# A nanobody against a type III secretion system chaperone: interface changes and predicted binding

## The starting interface

The target was a type III secretion system chaperone from Verrucomicrobium, possibly a single domain of it. The binder was a nanobody of 116 residues. Every structure and every statement about binding here comes from computation; nothing was measured in the laboratory. Residues are numbered sequentially along each chain, not by an antibody scheme.

Target sequence: MTDSLSETVDAVCEEVGLSRPAPDGAGNFAFEVDGVPLRLSRIQDGKIVFAGIIGLADDLAQIRRQPLGVLLSDCLVLSGARFSKLATAESLCFEPGTRELFLWRRFDGELRSVSDGLAAIESLLNETSFWRQWLGAN

Starting binder sequence: QVQLVESGGGLVRTGGSLRLSCAASGSTFSTHPMKWYRQAPGLQREWIATIFVGGLTDYASSVEGRFTGSRENEETVYLYLNNLEPEDTAVYYCEVHRYLSKQSYWGQGTQVTVSS

The predicted pose of the binder on its target:
């Protein structure tokens, strides 16, 4: 019986030298790798979700000195322009309740291996770092 | 392990051009951005360009407008060096950072020498 989410969390923490974070009240794991915040979780149907946090959209709009709607439009334009050129599976999302901008990837089942989980996390870290840099988040 | 090899360096006159390349093991550039650095004698390494996954490229102000980065494929990226000046003389390195290993992987470098 394999819990590939927990195994991946353990492996990431081992690789980067972190103590394993306790899950939050919803069973989600939140931690930071090299300044990039991550959230690793299961959604309601049991599927695994990896998310990289770009930032609060209102703060990003203020940093960029533009209305929120213009920020989100610019993000959609850039996401669309990059779509055909990306080999990665992450999607850019805005959560209206939390007002977070983030990248996420859903898995339809358990990961086949810890190695697949680590590769997915590395890809997510690279892409989240790109968006954070492009939007001026620090 | 990521293996990186730079090539294309050489001796050119002021105003000349070169094309550097960075080759990586496997399909590294399909998931990893690649950075170009240079190091002149007696100085610290200087970041000069980042080629992101998807092809967007960011440049240091010292080279913007003169240098152009591009992706050839998932294994190879280029840096086109134009209007070279003696101050561009350096060893040029490509670098890939892996977050989970907390390591940067570097090639051995390629020498660019610009004569007056």
């Amino acid at each position: 019986m394999t819990d590939s989410l927990s195994e991946t969390v353990d492996a990431v923490c081992e690789e980067v030298g972190l103590s394993r974070p306790a899950p939050d009240g919803a069973g989600n794991f939140a931690f930071e790798v090299d300044g990039v915040p991550l959230r690793l979780s299961r959604i309601q149907d049991g599927k695994i979700v990896f998310a990289g946090i770009i930032g609060l959209a209102d703060d990003l709009a203020q940093i960029r000195r533009q209305p929120l709607g213009v920020l989100l439009s610019d993000c959609l334009v850039l996401s669309g322009a990059r779509f055909s050129k990306l080999a990665t599976a992450e999607s850019l999302c805005f959560e209206p309740g939390t007002r977070e901008l983030f990248l996420w990837r859903r898995f339809d089942g358990e990961l086949r291996s810890v190695s697949d989980g680590l590769a997915a996390i590395e890809s997510l870290l690279n892409e989240t770092s790109f968006w954070r840099q492009w939007l001026g988040a620090n | 392990q990521v293996q990186l090899v730079e090539s294309g360096g050489g001796l050119v006159r002021t105003g000349g051009s070169l094309r550097l390349s960075c080759a990586a093991s496997g399909s590294t550039f399909s998931t990893h951005p690649m950075k170009w650095y240079r190091q002149a004698p007696g100085l610290q390494r200087e970041w000069i360009a980042t080629i992101f996954v998807g092809g967007l490229t960011d440049y240091a102000s010292s080279v913007e407008g003169r240098f152009t980065g591009s992706r050839e494929n998932e294994e190879t990226v280029y840096l086109y060096l134009n209007n070279l000046e003696p101050e561009d003389t350096a060893v040029y390195y490509c670098e890939v950072h892996r977050y989970l290993s907390k390591q940067s992987y570097w090639g051995q470098g390629t020498q660019v020498t610009v004569s007056s």

All three binder loops met the target. In CDR1, the backbone of T31 hydrogen-bonded to the target's N126, P33 lay against N126, and H32 rested on the target's E122. In CDR2, F52 and L56 covered the target's F130, the backbone of V53 bonded to its R82, and D58 bonded to its Q133. CDR3 reached furthest. There H97 bonded to the target's D34, and Y99 bonded to S129 and packed among D34, L125 and N126. L100 sat among the target's V12, L118, I121 and L125, while the side chain of K102 bonded to the backbone of V16. The backbones of Y99 and L100 both bonded to E122.

Each step below was made on the best design so far, and all swapped positions belong to the binder.

## The E122–N126 helix and the K85–L86 edge

Step 1 combined the swaps T31->H and G54->W. Once they were made, the binder was predicted to grip the target far more loosely than the starting design, which stayed the best. T31 had bonded to the target's N126 through its backbone, and G54 had only grazed K85 and L86. The model of the variant was too uncertain to show what replaced these contacts. A bulky tryptophan may simply have had no room where glycine had sat, though the pairing leaves T31->H equally open to blame.

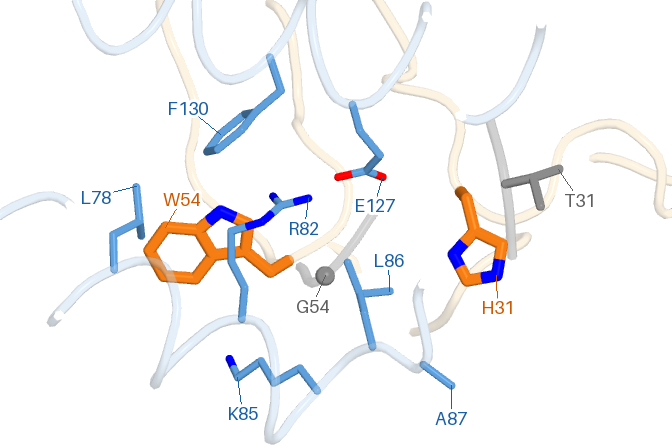
The swaps G54->W and T31->H near target residues R82, K85, L86 and F130, with the old side chains in gray, the new ones in orange and the target's residues in blue. Throughout, dashed lines are the polar contacts of just the one model drawn; the description keeps to bonds found in a majority of the models.

Step 2 combined P33->S and R98->D. In this variant the predicted bond with the target was far weaker than in the starting design, which was kept. P33 had packed against the target's N126, and R98 had lightly touched E122. No reliable arrangement emerged for the new residues. One likely factor is charge: D98 would have placed a negative group beside the negative E122.

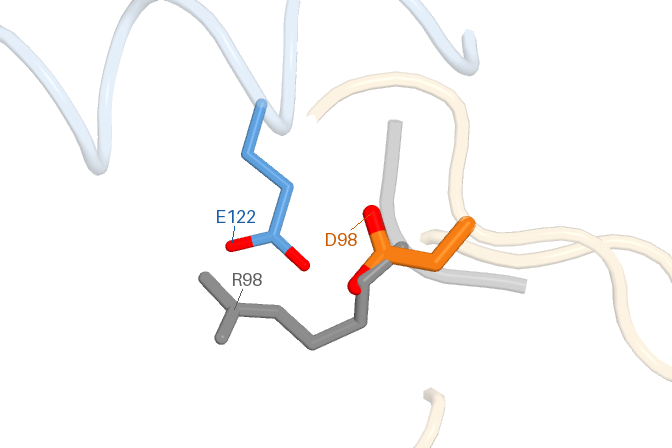
The swap R98->D beside target residue E122.

## The F130–Q133 end, E122 and the V16–D34 side

Step 3 combined F52->Y and K102->R. In terms of binding the target, the pair presumably made the binder superior to the starting design, by a plain margin, and the variant became the best design so far. Y52 still packed on the target's F130 and also bonded to Q133, a bond that D58 gave up. R102 kept its hold on V16 and added a salt bridge with the target's D34. Y99 also came to rest on V33. The added polar and charged contacts probably helped, but the two swaps cannot be separated.

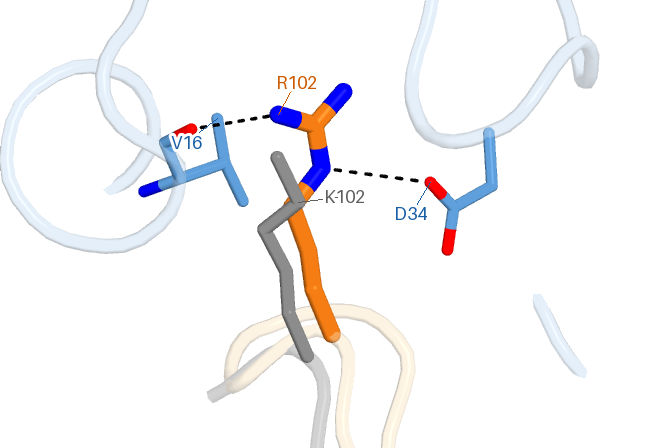
The swap K102->R near target residues V16 and D34.

Step 4 combined S30->A and R98->S. Set against the best design so far, predicted binding came out as a tie, and the earlier design was retained. S30 had barely met the target's A87, and A30 held no steady contact. S98 formed a hydrogen bond to E122, where R98 had only brushed it. T31 newly packed on the target's S123, while Y99 lost V33. These small gains and losses may have cancelled out.

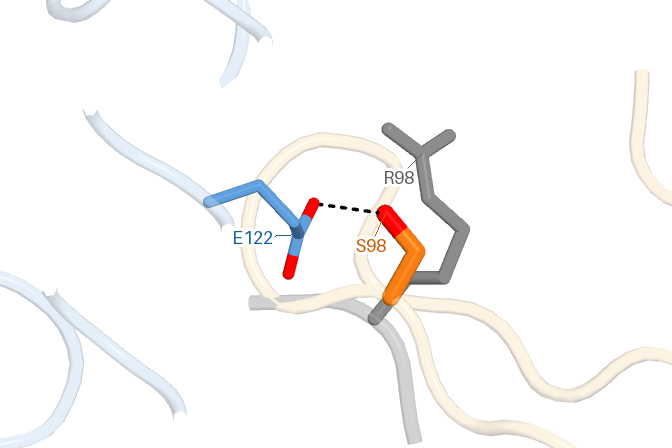
The swap R98->S beside target residue E122.

Step 5 combined H32->F and Y52->S. Once they were made, the binder was expected to hold the target far more loosely than the best design so far, which remained in place. H32 had both bonded to and packed on the target's E122, and Y52 had covered F130 while bonding to Q133. The variant's model was not dependable enough to read new contacts. Phenylalanine cannot offer histidine's side-chain hydrogen bond, and serine lacks an aromatic ring to set against F130, so either loss could have contributed.

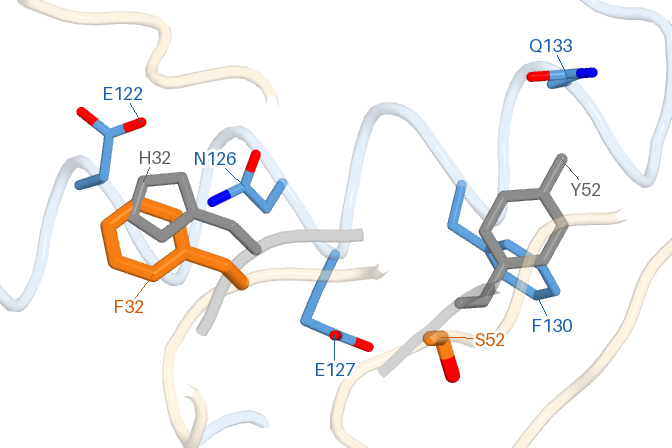
The swaps Y52->S and H32->F near target residues E122, N126, F130 and Q133.

## The R82–L86 edge and the CDR1 contacts

Step 6 combined V53->I and S101->R. In this variant the modelled bond with the target was weaker than in the best design so far, which was carried forward. I53 reproduced V53's contacts, a backbone hydrogen bond to the target's R82 and packing on L86. R101 gained a salt bridge with E15, where S101 had touched nothing steadily. L56, R98 and L100 also picked up packing, while Y99 lost V33. The contacts do not explain the decline: that same loss at V33 had accompanied a tie in step 4.

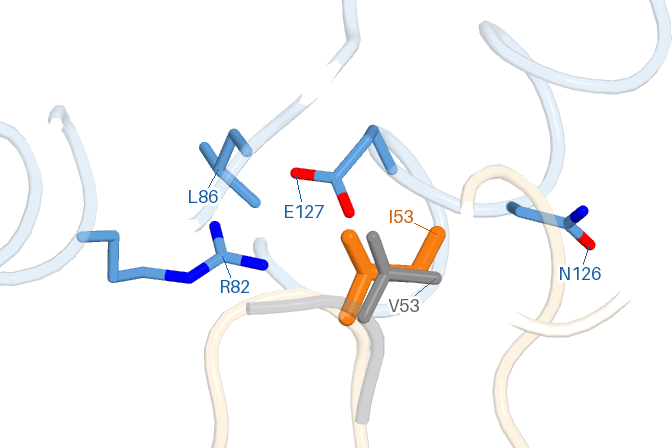
The swap V53->I near target residues R82, L86, N126 and E127.

Step 7 combined G54->W and R102->K. In terms of binding the target, the pair presumably made the binder far inferior to the best design so far, which was kept. G54 had skimmed the target's K85 and L86, while R102 had bonded to the backbone of V16 and formed a salt bridge with D34. The model gave no trustworthy placement for either new residue. Because lysine at 102 had been modelled clearly in the starting design, the bulk of W54 is the likelier source of trouble, as it may have been in step 1.

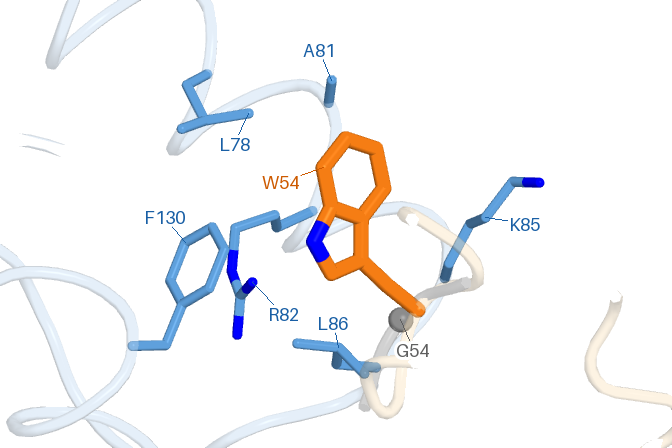
The swap G54->W near target residues L78, R82, K85, L86 and F130.

Step 8 combined H32->T and P33->Y. Weighed against the best design so far, the predicted advantage lay heavily with that earlier design, and it stayed. T32 only skimmed E122 and N126, giving up H32's hydrogen bond to E122. Y33 made much more contact than P33, bonding to N126 and E127 and packing along N126, E127 and F130. Elsewhere, V53 lost its backbone bond to the target's R82, and R102 lost its salt bridge with D34. The larger tyrosine may have gained its local contacts at the expense of others across the interface.

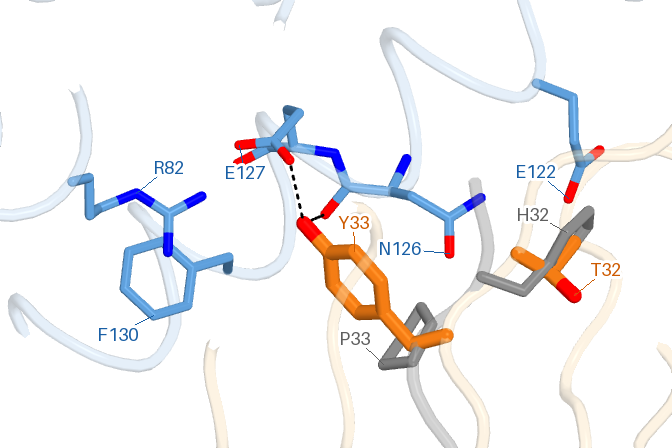
The swaps P33->Y and H32->T near target residues E122, N126, E127 and F130.

## CDR3 and the V12–L118–E122 surface

Step 9 combined H32->Q and L100->F. Once they were made, the binder was predicted to grip the target more loosely than the best design so far, which was retained. Q32 bonded to the target's N126 instead of E122. F100 spread over V12, E15, V16, L118, I121, E122 and L125, a wider patch than L100 had covered, but the backbone bond from position 100 to E122 disappeared. The extra greasy contact apparently did not make up for the hydrogen bonds lost at E122.

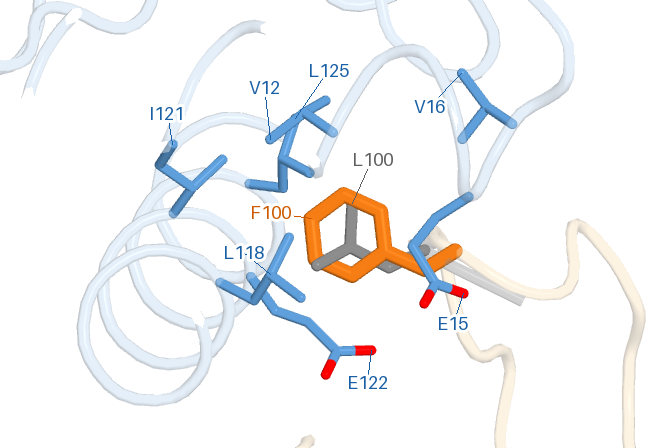
The swap L100->F near target residues V12, V16, L118, I121 and E122.

Step 10 combined H32->G and L100->P. In this variant the computed bond with the target was far weaker than in the best design so far, which was left unchanged. H32 had bonded to E122, and L100 had packed on L118, I121 and E122 while its backbone bonded to E122. The new contacts could not be read from an unsettled model. Glycine has no side chain to reach E122, and proline stiffens the backbone, so both swaps plausibly did harm.

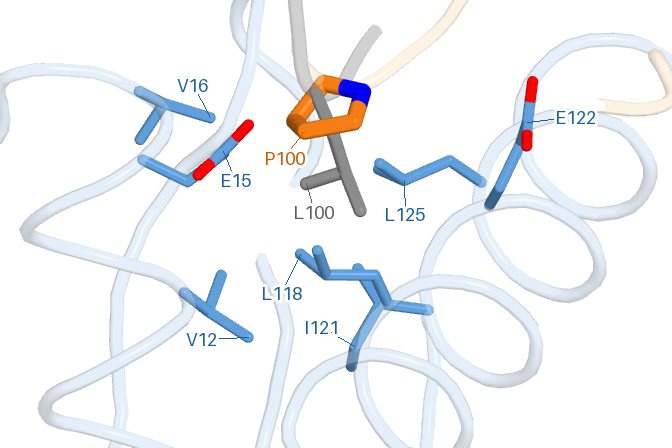
The swap L100->P near target residues V12, V16, L118, I121 and E122.

Step 11 combined R98->V and Q103->K. In terms of binding the target, the pair presumably made the binder superior to the best design so far, by a plain margin, and the variant took its place. Yet the contacts hardly moved. V98 touched the target's E122 as lightly as R98 had, and neither Q103 nor K103 met the target steadily. The contacts therefore offer no explanation, and the gain cannot be assigned to either swap.

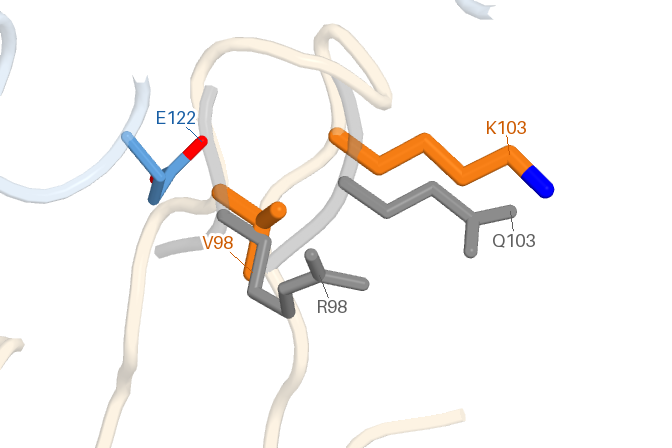
The swaps R98->V and Q103->K, with target residue E122 drawn.

## CDR1 and CDR3 around N126 and D34

Step 12 combined T31->L and R102->Q. Compared with the best design so far, the predicted advantage went to that earlier design, which was carried on. T31's backbone bond to the target's N126 was lost, and L31 found no steady contact. Q102 still bonded to the backbone of V16 but no longer lay against D34. V53 also lost its backbone bond to R82, and L56 moved from F130 to R82. Glutamine carries no charge to pair with D34, which may account for part of the decline.

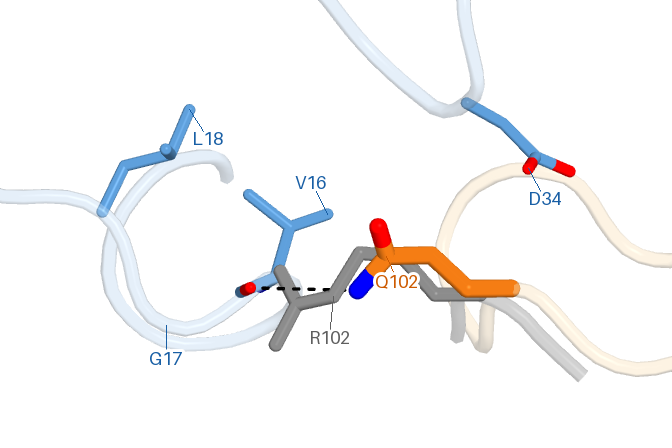
The swap R102->Q near target residues V16, G17, L18 and D34.

Step 13 combined P33->A and H97->Y. Once they were made, the binder was expected to grip the target more tightly than the best design so far, by a plain margin, and the variant replaced it. A33 only grazed the target's N126, on which P33 had packed. Y97 kept the hydrogen bond to D34 that H97 had made. L100 gained packing on V12, while Y99 lost V36. With so little net change in contacts, the reason stays unclear, as does each swap's share.

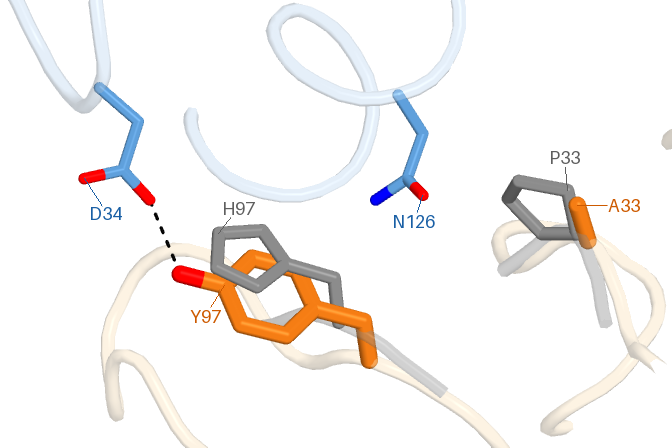
The swaps H97->Y and P33->A near target residues D34 and N126.

Step 14 combined V98->L and Y99->V. In this variant the predicted bond with the target was far weaker than in the best design so far, which was kept. V98 had only skimmed E122, but Y99 had packed on the target's V33, D34, L125, N126 and S129, with a side-chain bond to S129 and a backbone bond to E122. The variant's placement was too uncertain to interpret. Valine has neither tyrosine's ring nor its hydroxyl, so the loss at 99 was probably the more serious.

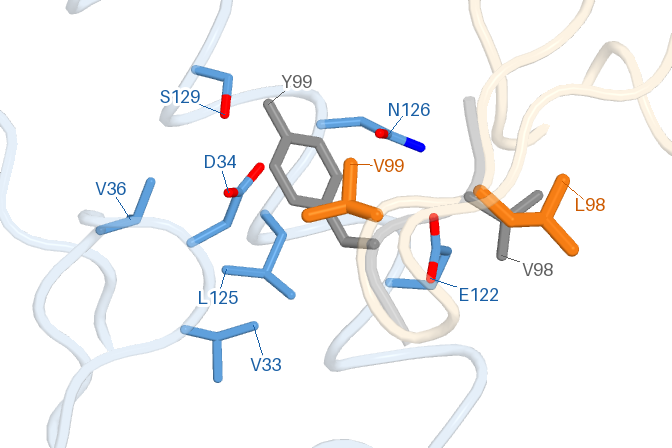
The swaps Y99->V and V98->L near target residues V33, D34, E122, L125, N126 and S129.

Step 15 combined Y97->S and L100->F. In terms of binding the target, the pair presumably made the binder far inferior to the best design so far, which was retained. Y97 had bonded to the target's D34, and L100 had packed on V12, L118 and E122 with a backbone bond to E122. No dependable new contacts could be read. Serine is much smaller than tyrosine and may not have reached D34, while F100 again coincided with a decline, as in step 9.

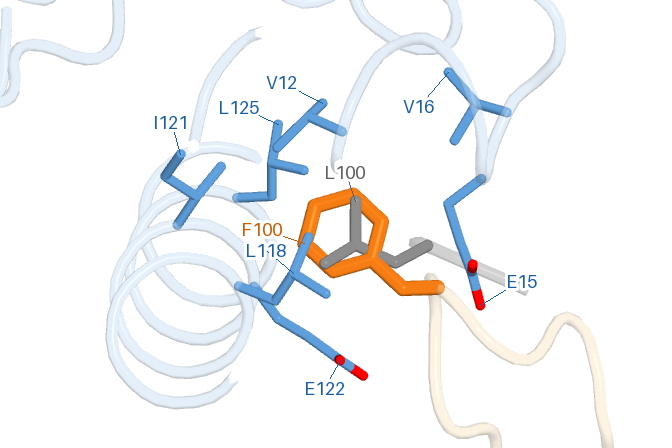
The swap L100->F near target residues V12, V16, L118, I121, E122 and L125.

## The final design

The best design overall was the variant from step 13. It carried P33->A, F52->Y, H97->Y, R98->V, K102->R and Q103->K, and was predicted to bind far more tightly than the starting design.

Final binder sequence: QVQLVESGGGLVRTGGSLRLSCAASGSTFSTHAMKWYRQAPGLQREWIATIYVGGLTDYASSVEGRFTGSRENEETVYLYLNNLEPEDTAVYYCEVYVYLSRKSYWGQGTQVTVSS

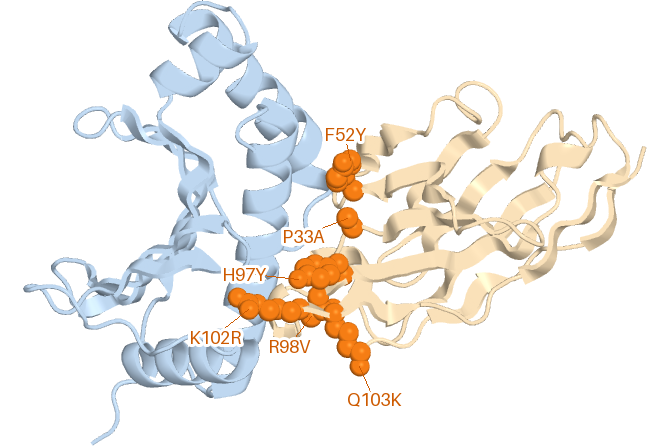
The whole final complex, with the target in pale blue, the binder in pale orange and the side chains that differ from the start shown as orange spheres.

## What this target wants from a binder

The predictions favor a binder that works along the target's E122–Q133 helix while CDR3 reaches V12, V16 and D34. Because every step paired two swaps, these lessons are tendencies rather than isolated effects.

At 99, the large tyrosine spans V33 to S129 and looks hard to replace with a small side chain. At 100, leucine with its backbone bond to E122 is favored; phenylalanine and proline both coincided with losses. Position 32 favors histidine, which bonds to E122, since phenylalanine, threonine, glutamine and glycine all appeared in weaker variants. Tyrosine suits 52, where it can cover F130 and bond to Q133. A positive charge suits 102, near D34, with arginine favored over lysine. Tyrosine at 97 keeps the bond to D34, and threonine at 31 keeps a backbone bond to N126.

The predictions advise against tryptophan at 54, which accompanied a large loss twice, and against a negative charge at 98, beside E122. Small alanine was accepted at 33, whereas tyrosine there came with a large loss despite its added contacts. More contact, then, did not reliably mean better predicted binding, and the gain that came with V98 and K103 remains unexplained.